A tyrosine in one of the target's helices lay against several side chains of the starting binder, a 119-residue nanobody. The target was a putative transcriptional regulator with C-terminal CBS domains from Desulfallaceae, possibly represented here by only part of the protein. All structures and binding outcomes below were computed predictions, and none was measured.

Target sequence: MKNPYEKKVQDIMIPMYDYPTVSAKATLKDAVQVLMNAYNPQKNKPRTGRQCVFVVENNEMVGIFGINELLAAIEPHHVKGTIFGGTKGYNVWAMPVFWEGLFTERCAEVTNKQVIEYMRPIESYVDIKDTLLKAAYFMIQNNIDDVAVKDKGRIVGMIRRADLFKEITRLMISDVQMPNTADPNTMPYMGNLAVDTKSM

Starting nanobody: QVQLVESGGGLVQAGGSLRLSCAASGSISNIFFMGWYRQAPGKQRELVATIFNDGYTYYADSVKGRFTISRDNAKNTVYLQMNSLKPEDTAVYYCRHLLEDGAFFNSYWGQGTQVTVSS

Computed backbone of the complex, before any changes:
């Protein structure tokens, strides 16, 4: 039976006051510093999942900047393979020397660019009282990993795909009953063991 | 540099009221929000209430309807009116201000004030 007290967006979202933030005046270097300070790879904390920062301008959230936006910013400049005047050239991207150092070079080129040039603008929202399935549907339909949450016209937080996954795990795994194993010669069972993921 | 000074904590019987104050001094500009957090013994610090510079307020479910956050912009002071206090409200209460400073936002915390609610 479904629980009539199913959690809502407000129950699993990351509130704005707990989300890492940068000013719209920030460079990519500044934003990466905030991302790095928020990232904890050694602890493998799935509750936060994807790491992003809010970009704030004039006391309003205007965008999101995370690893996806950073990787898009450092994409190599396009270099087409060429065929010169009826003679065959060769694709520059196929030569190993073409790729050498490009990662470093692109990072250096964008370091001092403004975060507002590379952020994902906030263009869509769910309501704080929306259901989790509605938020999931919206993420899928718009091909996005996180959605701003509004209450009374104000952005108050962010719900992320990782937050939905944590709740899915809680519902699916916490309801799993470990099977009892019988000893063929005696009363066959082991005690029930459950994985409790609710507190994570 | 910003300093936050909390006051108004103390011992009160269940059902009573307290009013906390948090006065900010120093180079105060571009305040994004102000808020109150609390930490009970052996527990993690948790949000109690926040107020943003546009007046939007947020309350933890455990205090909604009992606590009221407010501010006096002229005095750079935030208040927490705590009514109908319960023993589970016993904690050290911390004031927090989040300020924009160039490219970054910095949290400033008060020293904490003890609130003890007796049965």

Residues were numbered sequentially along each chain, without an antibody numbering scheme. The tyrosine was target Y17. Every mutation was made in the binder, on the best design so far, called the template.

The first mutant combined F52->Y and Y56->N in CDR2. F52 had rested against target R154, while Y56 had hydrogen-bonded to target D151 and lain against D151, R154 and V156. The mutant's predicted affinity was far lower than the template's, and the starting design was retained. No reliable binding mode emerged. Asparagine probably could not cover the surface that the tyrosine ring had, although the hydroxyl added at position 52 may also have mattered.

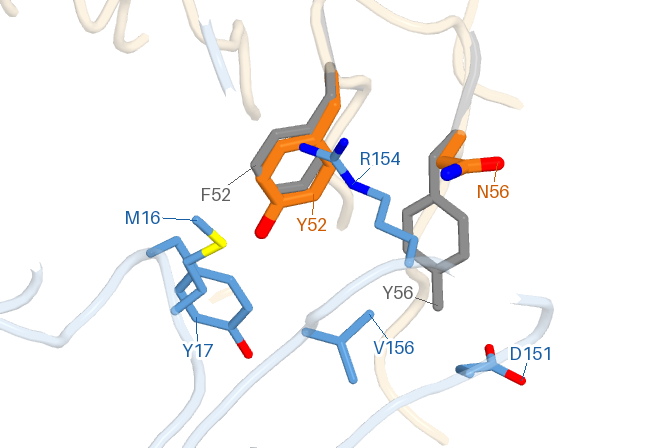
F52->Y and Y56->N overlaid on the template's pose near target M16, Y17, D151, R154 and V156, with old side chains gray, new ones orange and target residues blue. In every panel, a dashed line is a polar contact in that particular model; some don't hold up in repeat predictions, and the text doesn't count them.

L98->R changed a CDR3 leucine that had made no lasting contact with the target. With this mutation the binder was predicted to bind more strongly, and the mutant became the template. R98 hydrogen-bonded to target T21, and binder D54 gained close contact with its salt-bridge partner, target R154. The long, polar arginine apparently reached a partner that leucine could not use.

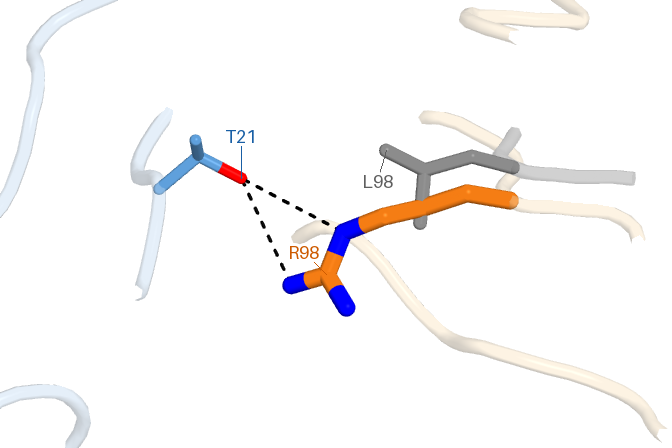
L98->R with target T21.

Y58->L replaced a CDR2 tyrosine that had leaned on target Y17. In the model, the mutant held the target about as tightly as before, and it was not adopted. L58 still met Y17, although binder T50 lost that contact and binder D54 no longer pressed against target R154. A nonpolar side chain seemed sufficient here in this template.

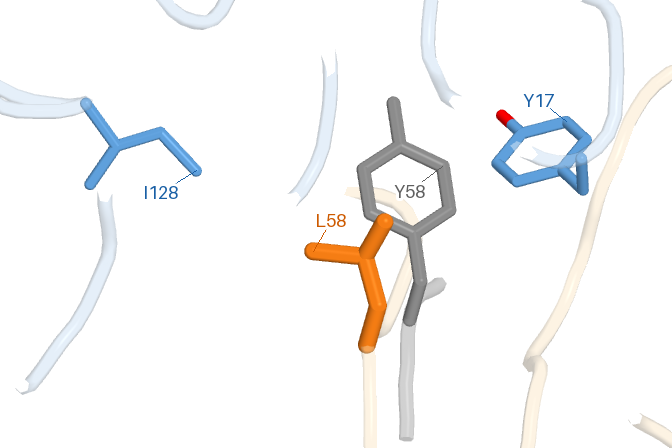
Y58->L with target Y17 and I128.

E100->T and A103->G were made together in CDR3. E100 had touched and hydrogen-bonded to target S23. A103 had formed a backbone-to-backbone hydrogen bond with S23 and sat against target A26 and D30. Computed affinity fell far below the template's, and both mutations were dropped. The complex could not be modelled with confidence. Threonine may have been too short to reach S23, or glycine may have loosened the backbone that paired with it.

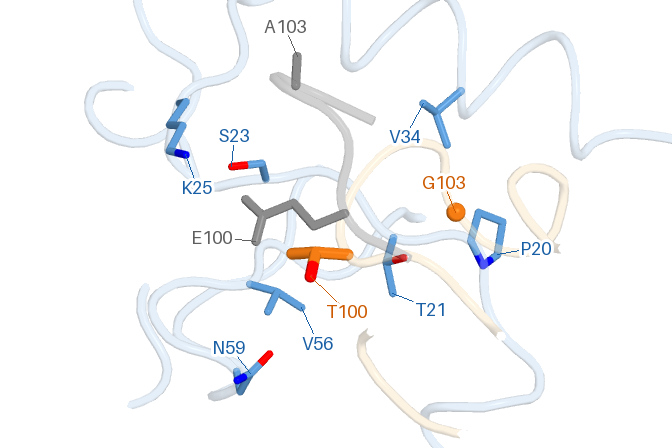
E100->T and A103->G overlaid on the template's pose, with target residues including T21, S23 and K25.

F32->L in CDR1 was paired with Y56->R. F32 had covered target M16, V56 and N59, and Y56 had occupied the patch formed by target D151, R154 and V156. This binder was expected to bind much less strongly and was set aside. Its placement on the target was uncertain. Arginine at position 56 would have brought a positive charge beside target R154, and leucine offered less surface than phenylalanine, so either could have been responsible.

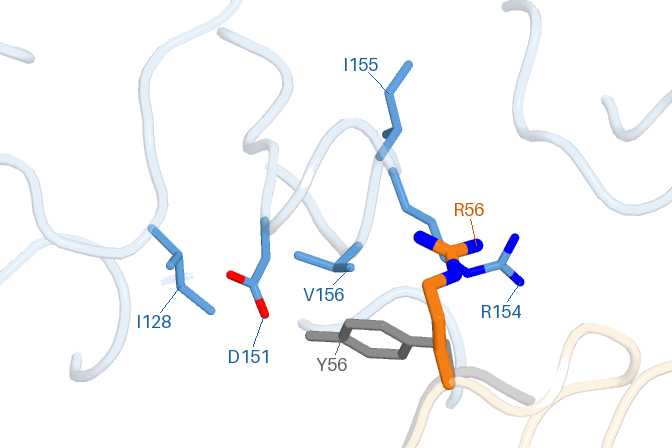
Y56->R overlaid on the template's pose, with target residues including D151, R154 and V156.

Y56->R was then combined with F104->L in CDR3. Y56 had hydrogen-bonded to target D151, and F104 had rested on the helical target residues D30 and V34. The pair made the modelled binder stick far less tightly, and the template stood. Again there was no dependable pose. Suspicion fell on the arginine shared with the preceding mutant, but each mutant had also lost a phenylalanine.

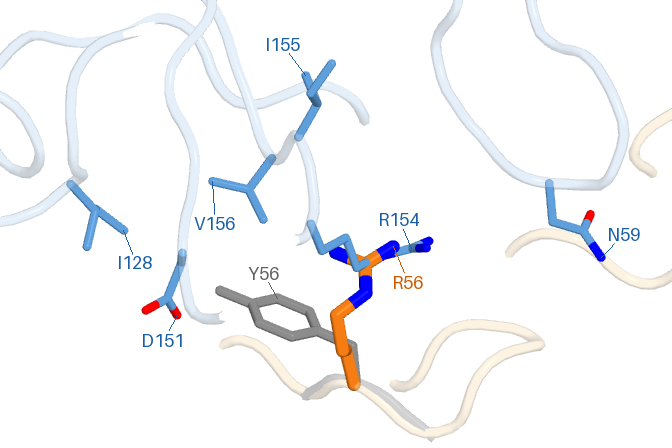
Y56->R overlaid on the template's pose, with target residues including I128, D151, R154 and V156.

F33->I and M34->H altered adjacent CDR1 positions. F33 had lain against target Y17, whereas M34 had had no consistent target contact. The mutant's predicted affinity was higher than the template's, and both mutations were carried forward. I33 kept the contact with Y17 and added a hydrogen bond to it through the backbone, while H34 only grazed it. In the binder's framework, Y37 now met target Y17 and hydrogen-bonded to D18, and L47 reached target P15. Binder T50 and Y58 left Y17, and D54 lost close contact with target R154. Removing the bulky ring may have let Y17 settle differently against the binder, but the two mutations were not tested separately.

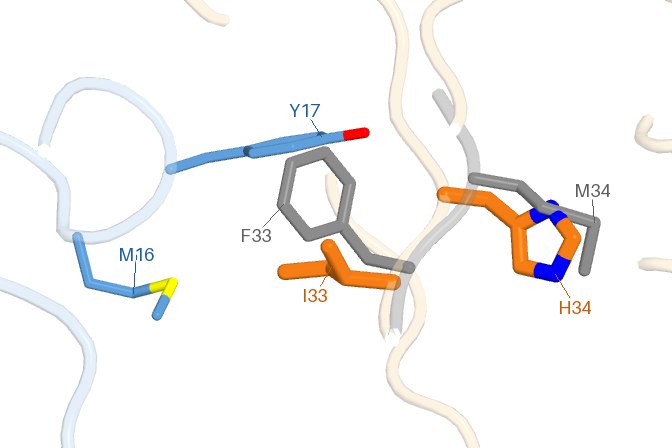
F33->I and M34->H with target M16 and Y17.

G35->R in CDR1 accompanied F105->Q in CDR3. G35 had only brushed target Y17, while F105 had spread across the target strand residues T21, V22, S23 and V56. So altered, the binder was predicted to bind much more weakly, and neither mutation was kept. No convincing complex was obtained. Arginine could have crowded Y17, and polar glutamine was probably a poor substitute for a ring lying on valines.

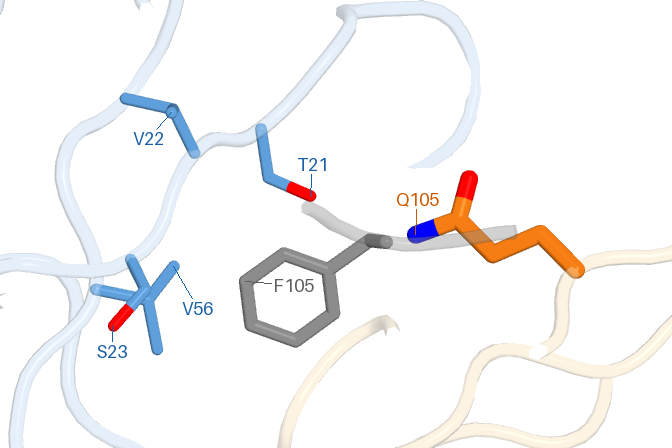
F105->Q overlaid on the template's pose, with target T21, V22, S23 and V56.

Y56->L was made with F104->Y. In the current template, Y56 had hydrogen-bonded to both the side chain and backbone of target D151 and had contacted D151, K152, R154 and V156. F104 had sat on target D30 and V34. Together the mutations left the modelled binder far less tightly attached, and they were discarded. L56 retained only K152 and R154, whereas Y104 kept its contacts and added a hydrogen bond to D30. The loss of D151 and V156 was thus the likelier cause.

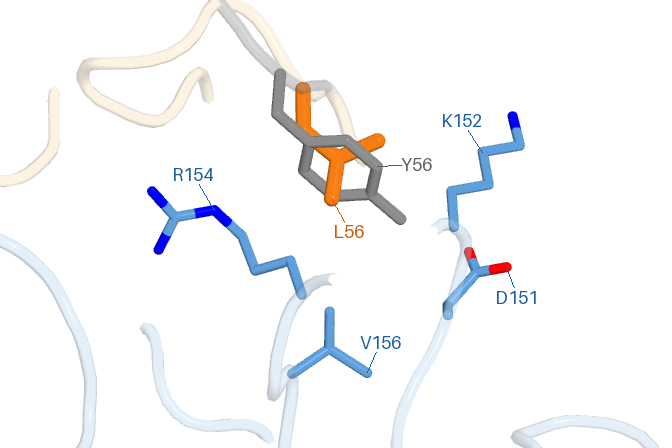
Y56->L with target D151, K152, R154 and V156.

N53->S shortened a CDR2 residue that had made only glancing contact with target N59. Predicted affinity was about the same as the template's, so the asparagine stayed. S53 formed a hydrogen bond to N59. Such a bond may have gained little over the bonds that both groups could make with water.

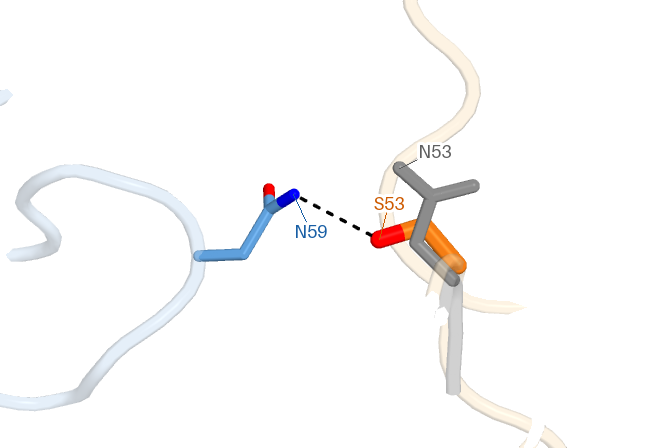
N53->S with target N59.

N53->E and Y56->F were introduced together. N53 had skimmed target N59, and Y56 had supplied its ring and its hydrogen bonds to the patch around target D151. This binder was computed to bind far less strongly, and the template was unchanged. E53 remained marginal to N59. F56 preserved the ring's contacts but made no hydrogen bond to D151. Binder I33 gained contact with target M16, and binder G35 and T50 with Y17, while R98 lost a backbone hydrogen bond to Y17. The missing tyrosine hydroxyl was a plausible cause, although the new charge at position 53 could not be excluded.

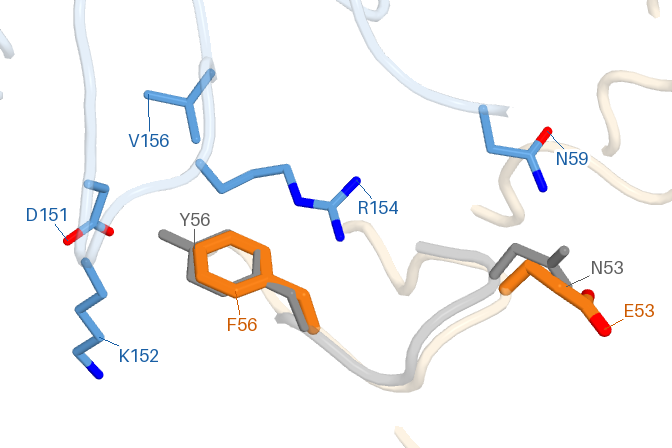
N53->E and Y56->F with target N59, D151, K152, R154 and V156.

F52->Q was combined with R98->A. F52 had contacted target M16 and R154. R98 had by then lain along target Y17 and hydrogen-bonded to T21 and to the backbone of Y17 and Y19. The mutations greatly loosened the predicted grip on the target and were not retained. The binder found no well-defined position. Alanine could not have replaced the arginine side chain's hydrogen bonds, and glutamine removed an aromatic face, so both plausibly contributed.

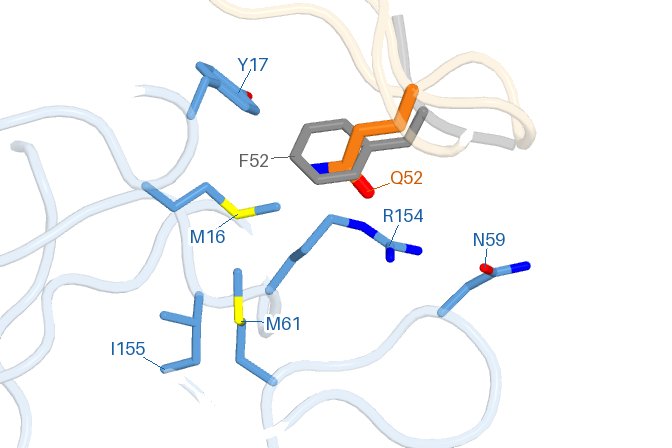
F52->Q with target residues including M16, Y17, M61 and R154.

F105->T changed only the phenylalanine that had covered target T21, V22, S23 and V56. The mutant's computed affinity was far below the template's, and F105 was kept. No trustworthy pose resulted. As a single mutation, this tied the loss to position 105, where the small, polar threonine presumably left the strand surface uncovered.

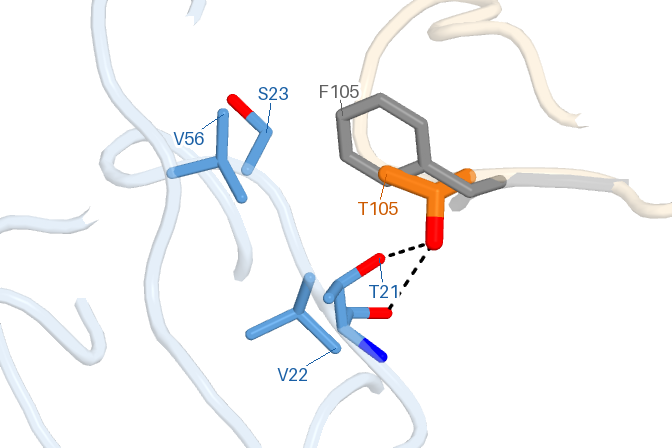
F105->T with target T21, V22, S23 and V56.

Y58->Q replaced a tyrosine that, in this template, had rested on target M13, I128 and V156. With glutamine there, the binder was expected to bind less strongly, and the mutation was dropped. Q58 made only faint contact with M13 and V156. Binder I33 and R98 lost backbone hydrogen bonds to target Y17, and L47 left target P15, while binder T50, D54 and E100 gained contact with target Y17, R154 and S23, respectively. Given the earlier tolerance of leucine, position 58 appeared to prefer nonpolar bulk, although the two mutations were made on different templates.

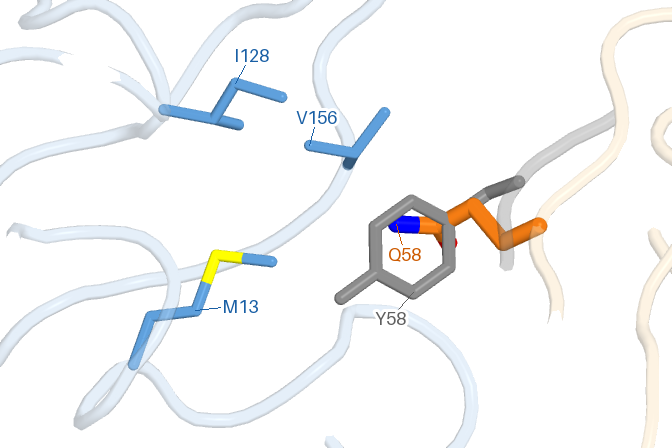
Y58->Q with target M13, I128 and V156.

I33->M was paired with F105->L. I33 had touched target Y17 and hydrogen-bonded to it through the backbone, and F105 had spanned target T21, V22, S23 and V56. The pair made the binder adhere much less tightly in the model and was set aside. The pose shifted, with M33 touching Y17 without the hydrogen bond and L105 reaching only V22 and S23. Binder Y37 and L47 lost target Y17 and P15, respectively, and Y58 moved from target M13 to Y17. New contacts, including a salt bridge between binder R96 and target D18, evidently did not compensate. Either mutation could have unseated the binder.

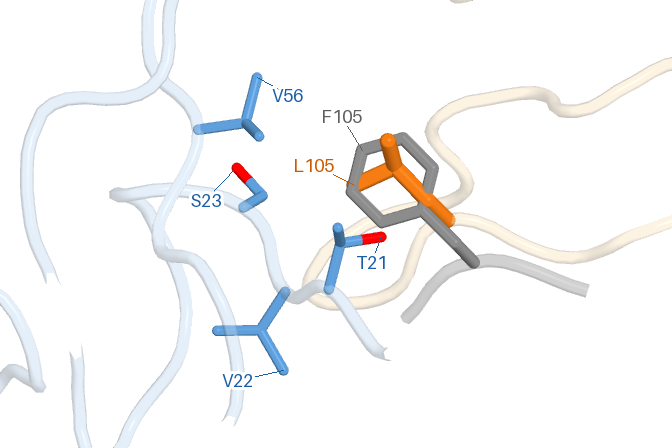
F105->L with target T21, V22, S23 and V56.

F32->L and F105->L exchanged two rings that had both touched target V56. F32 had also met target M16 and N59, and F105 the strand from T21 to S23. Predicted affinity was far lower than the template's, and both phenylalanines were retained. The binding mode was left unresolved. Leucine preserved the nonpolar character but probably lacked the breadth needed at one or both positions.

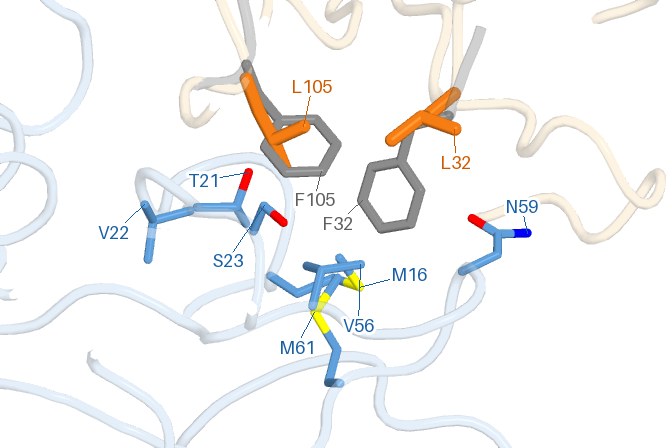
F32->L and F105->L with target residues including M16, V22, V56 and N59.

F52->W and A103->V changed one residue each in CDR2 and CDR3. F52 had lain against target M16 and R154, and A103 had paired with the backbone of target S23 and touched A26 and D30. This binder was predicted to bind more strongly and became the template. W52 kept the old contacts and extended to target M61. V103 preserved the backbone bond and added contact with S23 and K25. Binder I33 gained target M16, T50 regained Y17, and N53 hydrogen-bonded to target N59, while binder F32 left M16 and R98 lost its bond to T21. Both larger side chains seemed to fill available space, although their contributions were not separated.

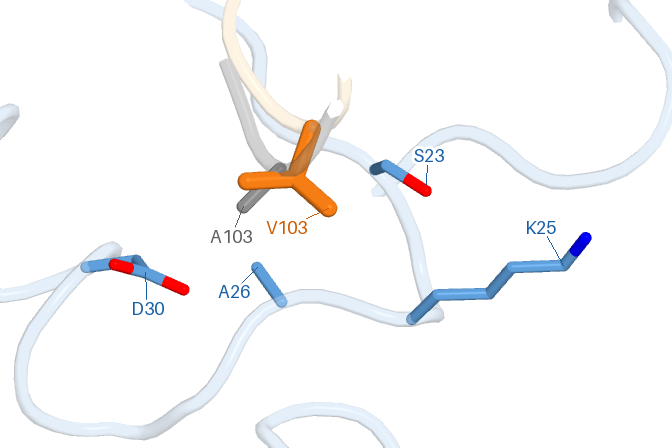
A103->V with target S23, K25, A26 and D30.

That mutant was the best design overall. It carried F33->I, M34->H, F52->W, L98->R and A103->V, had a confidently modelled interface, and was predicted to bind far more strongly than the starting nanobody.

Final nanobody: QVQLVESGGGLVQAGGSLRLSCAASGSISNIFIHGWYRQAPGKQRELVATIWNDGYTYYADSVKGRFTISRDNAKNTVYLQMNSLKPEDTAVYYCRHRLEDGVFFNSYWGQGTQVTVSS

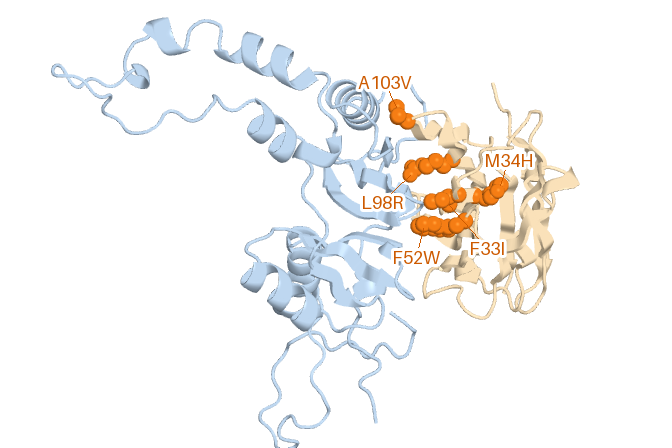
The whole final complex, with the target pale blue, the binder pale orange and side chains that differed from the start shown as orange spheres.

Overall, the predictions favored a binder that enclosed target Y17, using I33, Y37, L47, T50, R96 and R98, and that hydrogen-bonded to the nearby target backbone. Arginine at position 98 was the only gain traced to a single mutation. On one flank, they favored phenylalanine at binder position 105 over target T21, V22, S23 and V56, together with a small nonpolar residue at 103 whose backbone paired with target S23. On the other, they favored a large aromatic residue at 52 against target M16, M61 and R154, nonpolar bulk at 58, and tyrosine at 56, with its ring on target R154 and V156 and its hydroxyl available to D151. Binder D54 supplied a salt bridge to target R154, and position 53 accepted either asparagine or serine.

The predictions argued against threonine at binder position 105 and glutamine at 58, and more broadly against smaller or more polar replacements for the rings at 32, 52, 56, 104 and 105. Every mutant lacking Y56 or F105 was predicted to bind far more weakly, although among those five ring positions only 105 was tested alone.